A glutamine marks one end of the binding site on the target, a SAF domain-containing protein from Nitrospirota. From this polar residue, a helical surface rich in alanine, leucine and isoleucine runs toward a loop. The design is an 82-residue minibinder that meets this surface with helices 1 and 3.

Target sequence: MSRSCWLPFVLLTIMSWVPPVWGDDDQVFFAVVSAVPKDKMGIPAKVLAEGAVSDLKLIPGDTVAGNPVWRTLEVCHALRIEGAKTAEGVKVLSARVLDASMLPMALQGYAGDCLIKKALEIAPLAD

Starting binder sequence: QEEEEEEVDEEEVQRLYRELIKLIAKLIRLKKAKKAGDGDAKKKYKKALKRFKKVAKKFKKASGDDSFYRAMIKLYKAFANQ

Backbone model:
């Protein structure tokens, strides 16, 4: 006896056709800046996306490249980003600097390690 | 902390870690402002450095992590020599 609605099987089939997510302008990402190249056209960062931290490049969108936040980026900056994941990294539509303590827990260790290294570079041990 | 605890309190350790990374970020910013001649930054730097040492001691007591504490004291000394 077969029912016309095999909901578990139908739901699994439908879920396999989820559209690609990259290129969606409304996604939020959190990041820790790893380096600041001089041209600032691809900022290496630890990025929390899709539940995982990975090394991605932050690529400034048209409205961001002239933004004071972008122009003043520094290594170890904690960022809240609105943008879209792309094949090249994350296209940044807006960015805001956070206190590192306000990052998601998955990024706080990376932020701490980054800040300790930066601190020792700018305040070397006395010897 | 109003009570003495004999076991590792993971929430307190995490809270102290967050405060430490916030203080490190603050000390980096204040060192830059001090170098630029901001008179208020010098006073805030001394205050943040004092707090940093206190929080590092609390973190050691809460976590039992002597290796991390030694790293924090090295950092404290580096900042104090500026």
């Amino acid at each position: 006896m077969s029912r016309s609605c095999w909901l578990p099987f139908v739901l699994l089939t439908i879920m396999s056709w989820v559209p690609p997510v990259w290129g969606d302008d409304d996604q939020v990402f959190f990041a820790v800046v790893s380096a600041v190249p001089k041209d600032k056209m691809g900022i290496p960062a630890k990025v929390l996306a899709e539940g995982a931290v990975s090394d991605l490049k932050l690529i400034p969108g048209d409205t961001v490249a002239g933004n004071p936040v972008w122009r003043t980026l520094e290594v170890c900056h904690a960022l809240r980003i609105e943008g879209a994941k792309t094949a090249e990294g994350v296209k940044v539509l807006s960015a805001r600097v956070l206190d590192a303590s306000m990052l998601p827990m998955a990024l706080q260790g990376y932020a701490g390690d980054c800040l300790i290294k930066k601190a020792l570079e700018i305040a070397p041990l006395a010897d | 902390q109003e009570e003495e605890e004999e076991e590792v309190d993971e929430e307190e350790v995490q809270r102290l870690y967050r405060e430490l990374i916030k203080l490190i970020a603050k000390l980096i910013r204040l060192k830059k402002a001090k170098k630029a001649g901001d008179g208020d930054a010098k006073k805030k730097y001394k205050k943040a450095l004092k707090r940093f040492k206190k929080v590092a001691k609390k973190f050691k007591k809460a976590s039992g992590d002597d290796s991390f504490y030694r790293a924090m004291i090295k950092l404290y000394k580096a900042f104090a020599n500026q």

All structures and binding effects here are computed, and however plausible, none has been measured. Each trial applies mutations to the baseline, the best design so far. Binder positions 17 to 32 lie in helix 1, positions 68 to 81 in helix 3, and position 82 in the loop after it.

## Trial 1: K31F, F68L, A71K

Binder K31 rests against target I122 and A123, while F68 grazes target I116 and A71 makes no lasting contact. The variant ranks better and becomes the baseline, with all three mutations. F31 and L68 keep their predecessors' partners, K71 brushes target D113, and binder K74 now meets target L120. Phenylalanine plausibly suits the nonpolar patch better than lysine, though the credit cannot be divided.

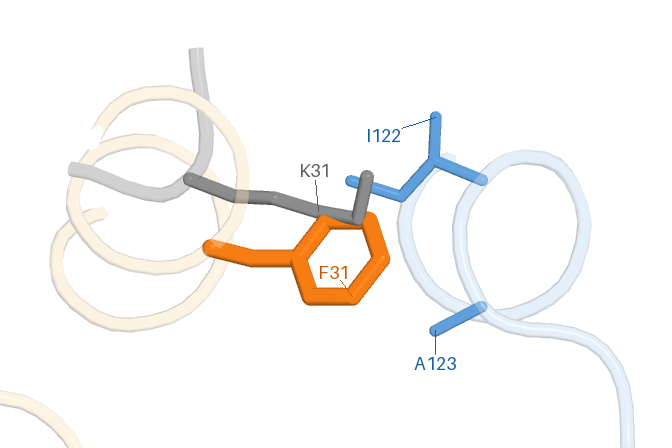
K31F beside target I122 and A123, with the old side chain in gray, the new one in orange and target residues in blue. Dashes in these pictures mark polar contacts in a single prediction; the text follows the consensus of the predictions, so the two can differ.

## Trial 2: K22A, F31V, N81S

Binder K22 lightly touches target D99 and S101, F31 covers target I122 and A123, and N81 skims target A126. The ranking is essentially unchanged, and the baseline stays. V31 only just reaches I122, S81 loses contact, and binder A78 gains target A123. In this combination, a ring at position 31 appears dispensable.

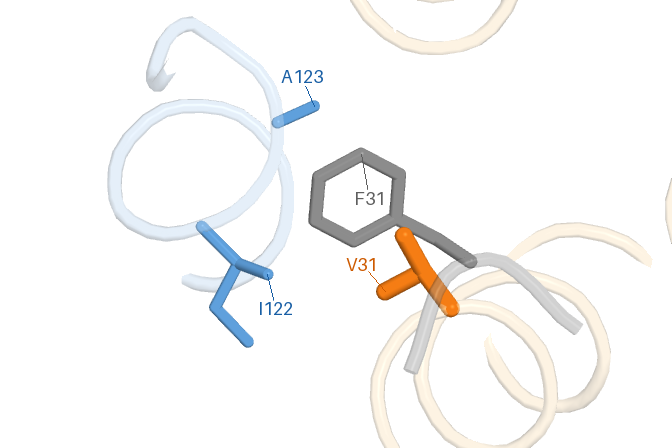
F31V with target I122 and A123.

## Trial 3: I28F, K32E, Q82Y

Binder I28 sits against target K118, A119 and I122. Binder K32 lies near the like-charged K118, and Q82 touches target A123. The predicted effect is strongly negative. No reliable complex emerges, so the cause is uncertain. A ring at 28 may crowd the target helix, and E32 could repel target E74, which pairs with K32 in the starting design.

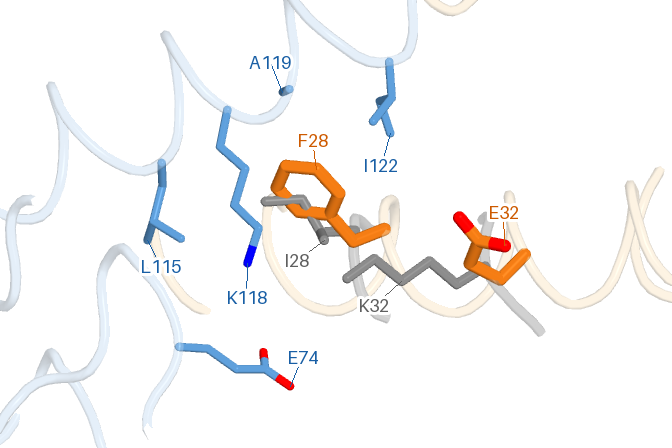
I28F and K32E with target E74, L115, K118, A119 and I122.

## Trial 4: R18N, I28Y, K71H

Binder R18 lies along target S101 and Q108, I28 contacts target K118, A119 and I122, and K71 brushes target D113. This design ranks far worse, and its placement on the target is unresolved. A second aromatic at 28 suggests limited room there, but shortening R18 could also be responsible.

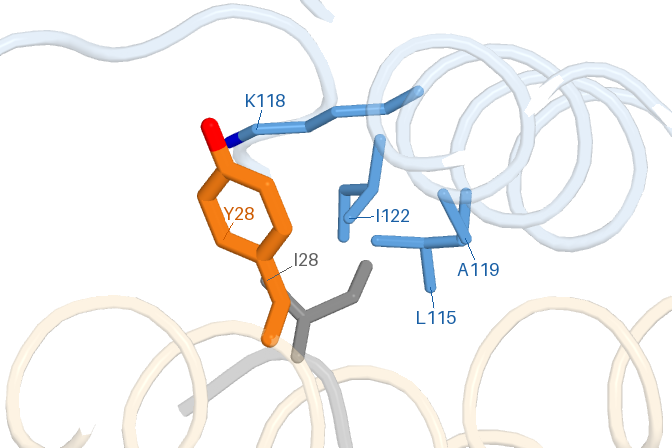
I28Y with target L115, K118, A119 and I122.

## Trial 5: R18H, F31W

These mutations replace binder R18, on target S101 and Q108, and F31, on target I122 and A123. The result ranks far worse. H18 keeps S101 and hydrogen-bonds to Q108, but W31 retains only I122. Binder I21 also loses target S101, and A25 loses target L115. Helix 1 may sit less snugly, at a cost the new hydrogen bond does not repay.

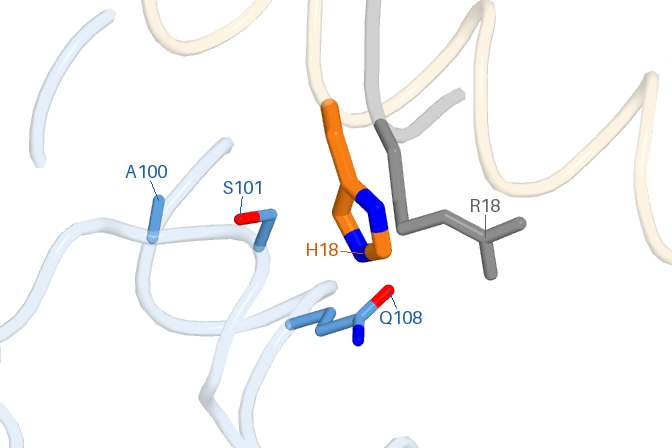
R18H with target A100, S101 and Q108.

## Trial 6: R18K, K22Q, L75F

Binder R18 spans target S101 and Q108, K22 grazes target D99 and S101, and L75 nestles against target I116, A119 and L120. The predicted effect is large and negative. Q22 hydrogen-bonds to S101, but K18 keeps only Q108 and F75 only A119. Contacts shift along helix 1 as well, suggesting that the rigid ring at 75 may reseat the binder.

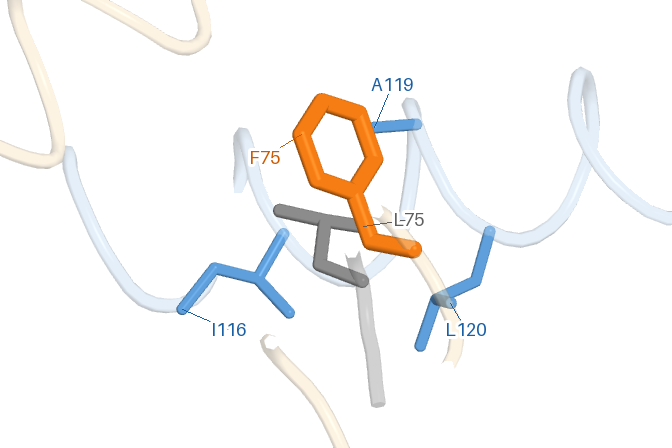
L75F with target I116, A119 and L120.

## Trial 7: F31Y, L75W, Q82F

Binder F31 and Q82 both touch target A123, with F31 also on I122, while L75 contacts target I116, A119 and L120. The variant ranks far worse and has no dependable binding geometry. All three replacements add bulk around the same end of the target helix. Crowding by W75 is a reasonable guess, though the trial does not isolate it.

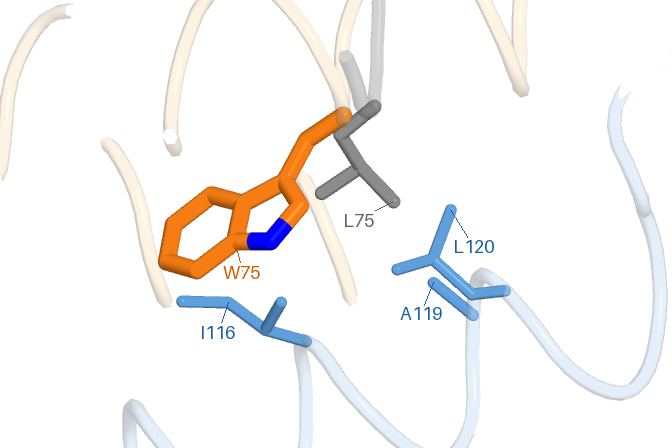
L75W, laid onto the baseline's pose, with target I116, A119 and L120.

## Trial 8: I21M, K74E, F79A

Binder I21 contacts target A100 and S101, binder K74 lies across target L120 and L125, and F79 covers target A119 and A123. Together the mutations have a strongly negative predicted effect, leaving no trustworthy pose to inspect. F79A removes a broad nonpolar face, and K74E shortens a side chain that reaches two leucines. Either could loosen helix 3, and the part played by M21 is unknown.

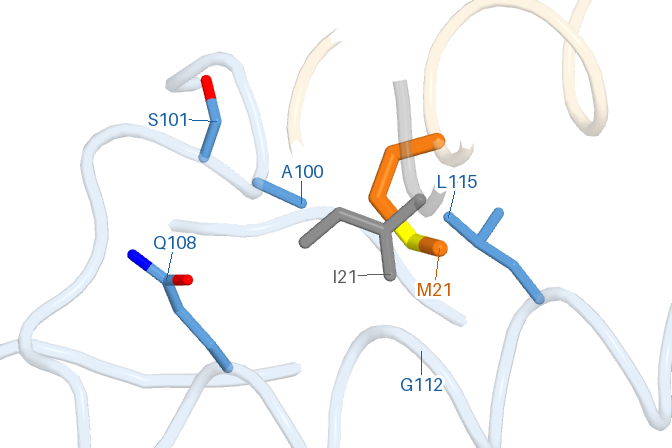
I21M with target A100, S101, Q108, G112 and L115.

## Trial 9: L75F, A78W

Binder L75 meets target I116, A119 and L120, and A78, one turn along, touches target L125. The pair ranks far worse, with no convincing arrangement of the two chains. Two large rings on adjacent turns probably hold helix 3 away from a surface that leucine and alanine approach closely.

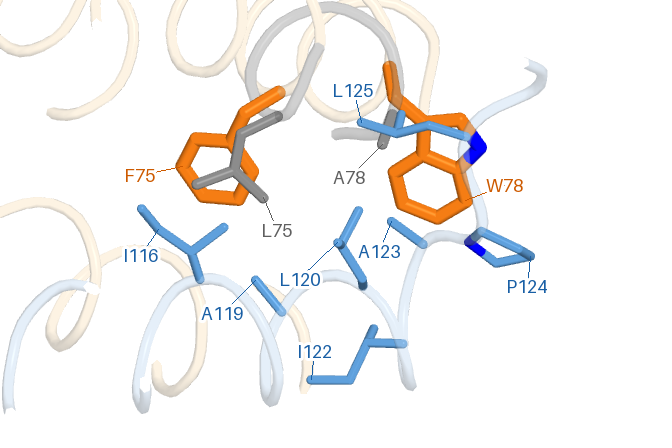
A78W and L75F with target I116, A119, L120, A123 and L125.

## Trial 10: R18K, A25N, F31Y

Binder R18 contacts target S101 and Q108, A25 touches target L115, and F31 rests on target I122 and A123. Here the predicted effect is negative. K18 and Y31 keep the same partners, but N25 barely reaches L115, and binder I21 loses S101. A short polar amide may be a poor neighbor for leucine, although these modest changes explain the result only in part.

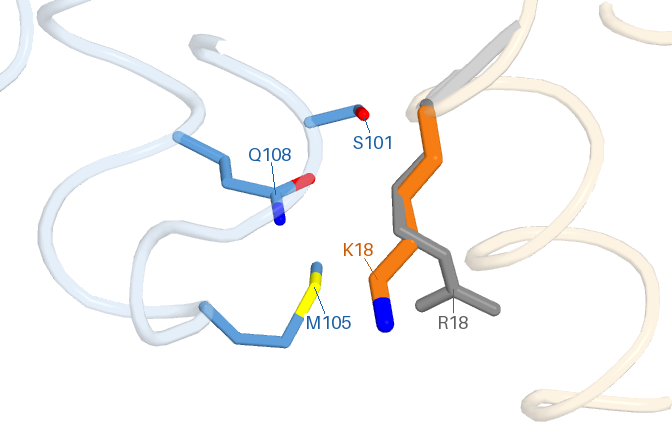
R18K with target S101, M105 and Q108.

## Trial 11: Y17T, F31M, A78I

Binder Y17 lies against target Q108 and G109 and hydrogen-bonds to the Q108 backbone. F31 contacts target I122 and A123, and A78 meets target L125. The design ranks far worse and cannot be placed with confidence. Threonine is probably too short to replace tyrosine's contacts, while the branched I78 may crowd the target loop.

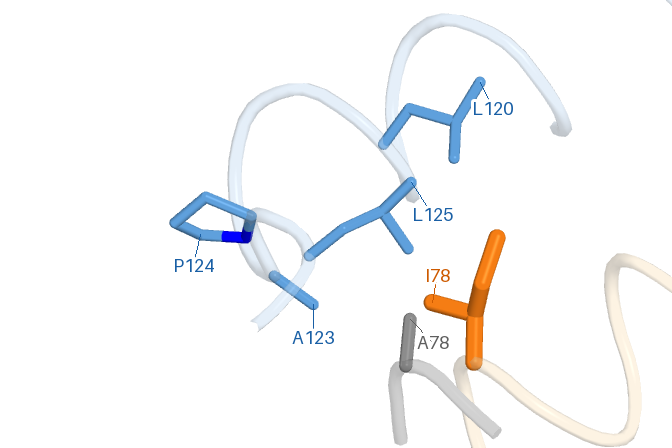
A78I with target L120, A123, P124 and L125.

## Trial 12: I21L, K22R

Binder I21 sits on target A100 and S101, and K22 only grazes target D99 and S101. The predicted effect is positive, and both mutations enter the baseline. L21 now contacts A100 and target Q108, while R22 lies against D99 and S101 and hydrogen-bonds to the serine. Binder A25 loses target L115. Arginine's broad, hydrogen-bonding tip seems suited to this polar edge, and leucine may fit better beside it, but neither is tested alone.

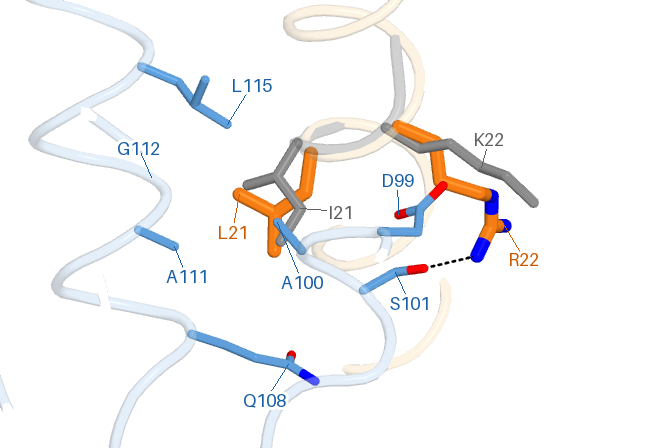
I21L and K22R with target D99, A100, S101 and Q108.

## Trial 13: R18K, L21R, N81T

Binder R18 contacts target S101 and Q108, L21 contacts target A100 and Q108, and N81 skims target L125, A126 and D127. This combination ranks far worse. R21 hydrogen-bonds to Q108 and the A100 backbone and also reaches target A111, G112 and L115. However, K18 keeps just a light touch on S101, binder R22 no longer rests on that serine, and T81 loses contact. Burying a charge among mostly nonpolar residues may cost more than the new bonds return.

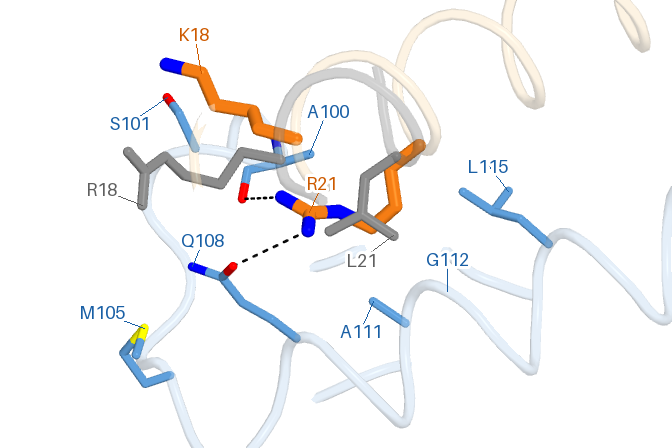
L21R and R18K with target A100, S101, Q108, A111, G112 and L115.

## Trial 14: F31W, L68I, L75F

Binder F31 covers target I122 and A123, L68 brushes target I116, and L75 contacts target I116, A119 and L120. The predicted effect is strongly negative. W31 adds target P124, but I68 loses contact and F75 loses L120. Binder I28 leaves target K118 and I122, and the salt bridge from binder K32 to target E74 breaks. The larger rings may be prying the neighboring contacts apart.

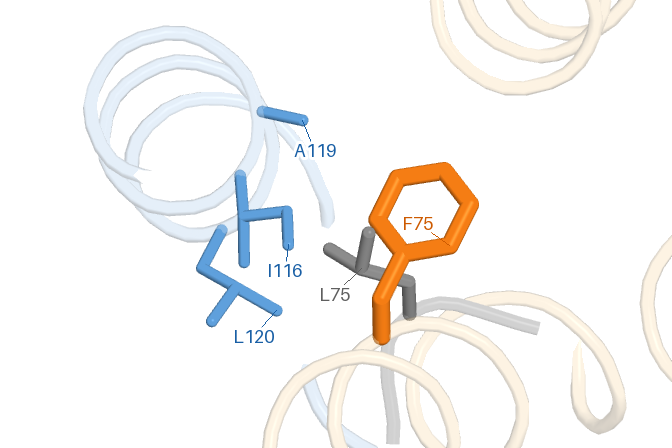
L75F with target I116, A119 and L120.

## Trial 15: I24V, L75G, Q82L

Binder I24 touches target L115, L75 contacts target I116, A119 and L120, and Q82 has no persistent partner in this baseline. The variant ranks far worse, with no credible pose. Glycine removes a central nonpolar side chain and tends to destabilize helices, making L75G the likeliest cause. Read with the aromatic variants, this suggests that position 75 needs a side chain of about leucine's size.

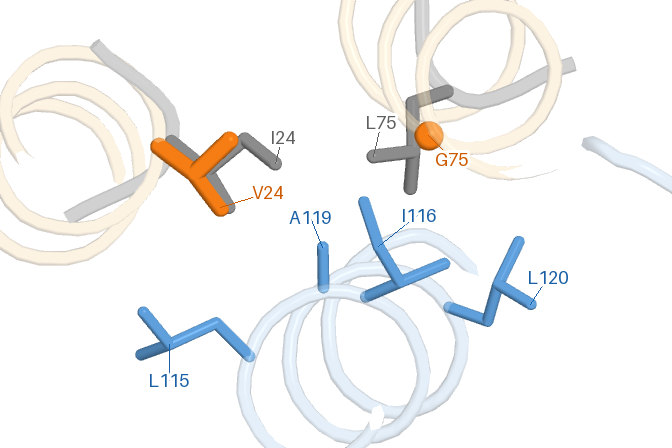
I24V and L75G with target L115, I116, A119 and L120.

## Trial 16: I24M, A25E, A78S

Binder I24 contacts target L115, A25 now has no lasting contact, and A78 touches target L125. The design ranks better, and all three mutations are carried forward. M24 keeps L115. E25 reaches L115 and target A100 and hydrogen-bonds to the A100 backbone, despite the like charge of target D99 nearby. S78 keeps L125 and hydrogen-bonds to the backbone of target A123. These backbone bonds at opposite ends of the site plausibly outweigh binder L75's loss of target L120.

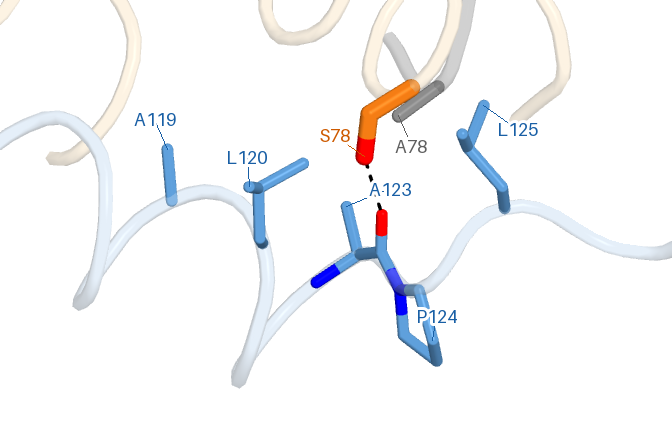
A78S with target A119, L120, A123, P124 and L125.

## Trial 17: L21I, E25N

Binder L21 contacts target A100, Q108 and A111. E25 touches target A100 and L115 and bonds to the A100 backbone, close to target D99. The predicted effect is large and negative. I21 loses A111, and N25 keeps only L115, escaping the like charge but giving up the hydrogen bond. Binder R22 and F79 also lose contact with target S101 and I122, respectively. Glutamate's reach may matter more than its charge, though the return to isoleucine could share the blame.

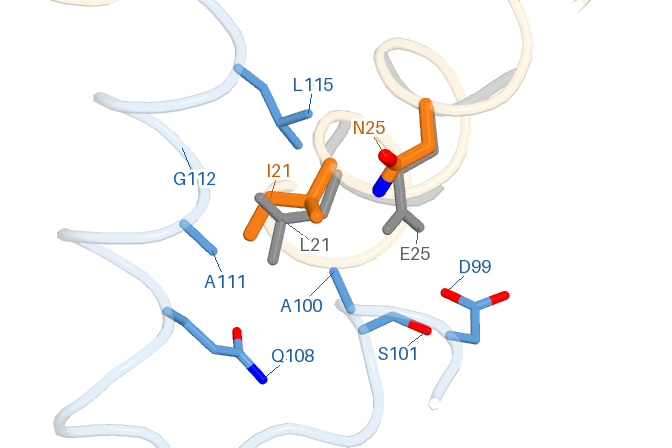
L21I and E25N with target D99, A100, S101, Q108, A111 and L115.

## What the target favors

The best design comes from trial 16 and ranks far better than the start. It carries I21L, K22R, I24M, A25E, K31F, F68L, A71K and A78S, and its interface is predicted with confidence.

Final binder sequence: QEEEEEEVDEEEVQRLYRELLRLMEKLIRLFKAKKAGDGDAKKKYKKALKRFKKVAKKFKKASGDDSLYRKMIKLYKSFANQ

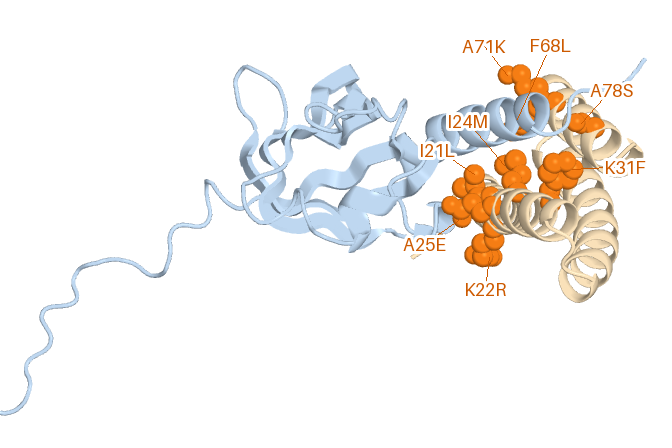
The final complex, with the target in pale blue, the binder in pale orange and side chains that differ from the start as orange spheres.

The predictions favor a closely fitted nonpolar center. Binder L21 sits on target A100, Q108 and A111, M24 on L115, and I28 on K118 and I122. From helix 3, binder M72 and L75 cover target I116, L75 and F79 cover A119, and K74 lies across L120 and L125. Binder F31 rests on target I122 and A123, although valine there ranks about the same in one combination.

Around that center, they favor polar groups with the right reach. Binder Y17, E25, S78 and Q82 hydrogen-bond to the target backbone at Q108, A100, A123 and P124, respectively. Binder arginines 18 and 22 flank target S101, and K32 pairs with target E74.

Designs rank worse when they carry aromatics at binder positions 28 or 75, glycine at 75, bulky residues at 78, tryptophan or tyrosine at 31, arginine at 21 or asparagine at 25. The same holds for those that replace Y17, R18 or F79. Every mutation is tested in company, so these are patterns rather than isolated effects, and the best supported are to keep arginine at 18 and leucine at 75.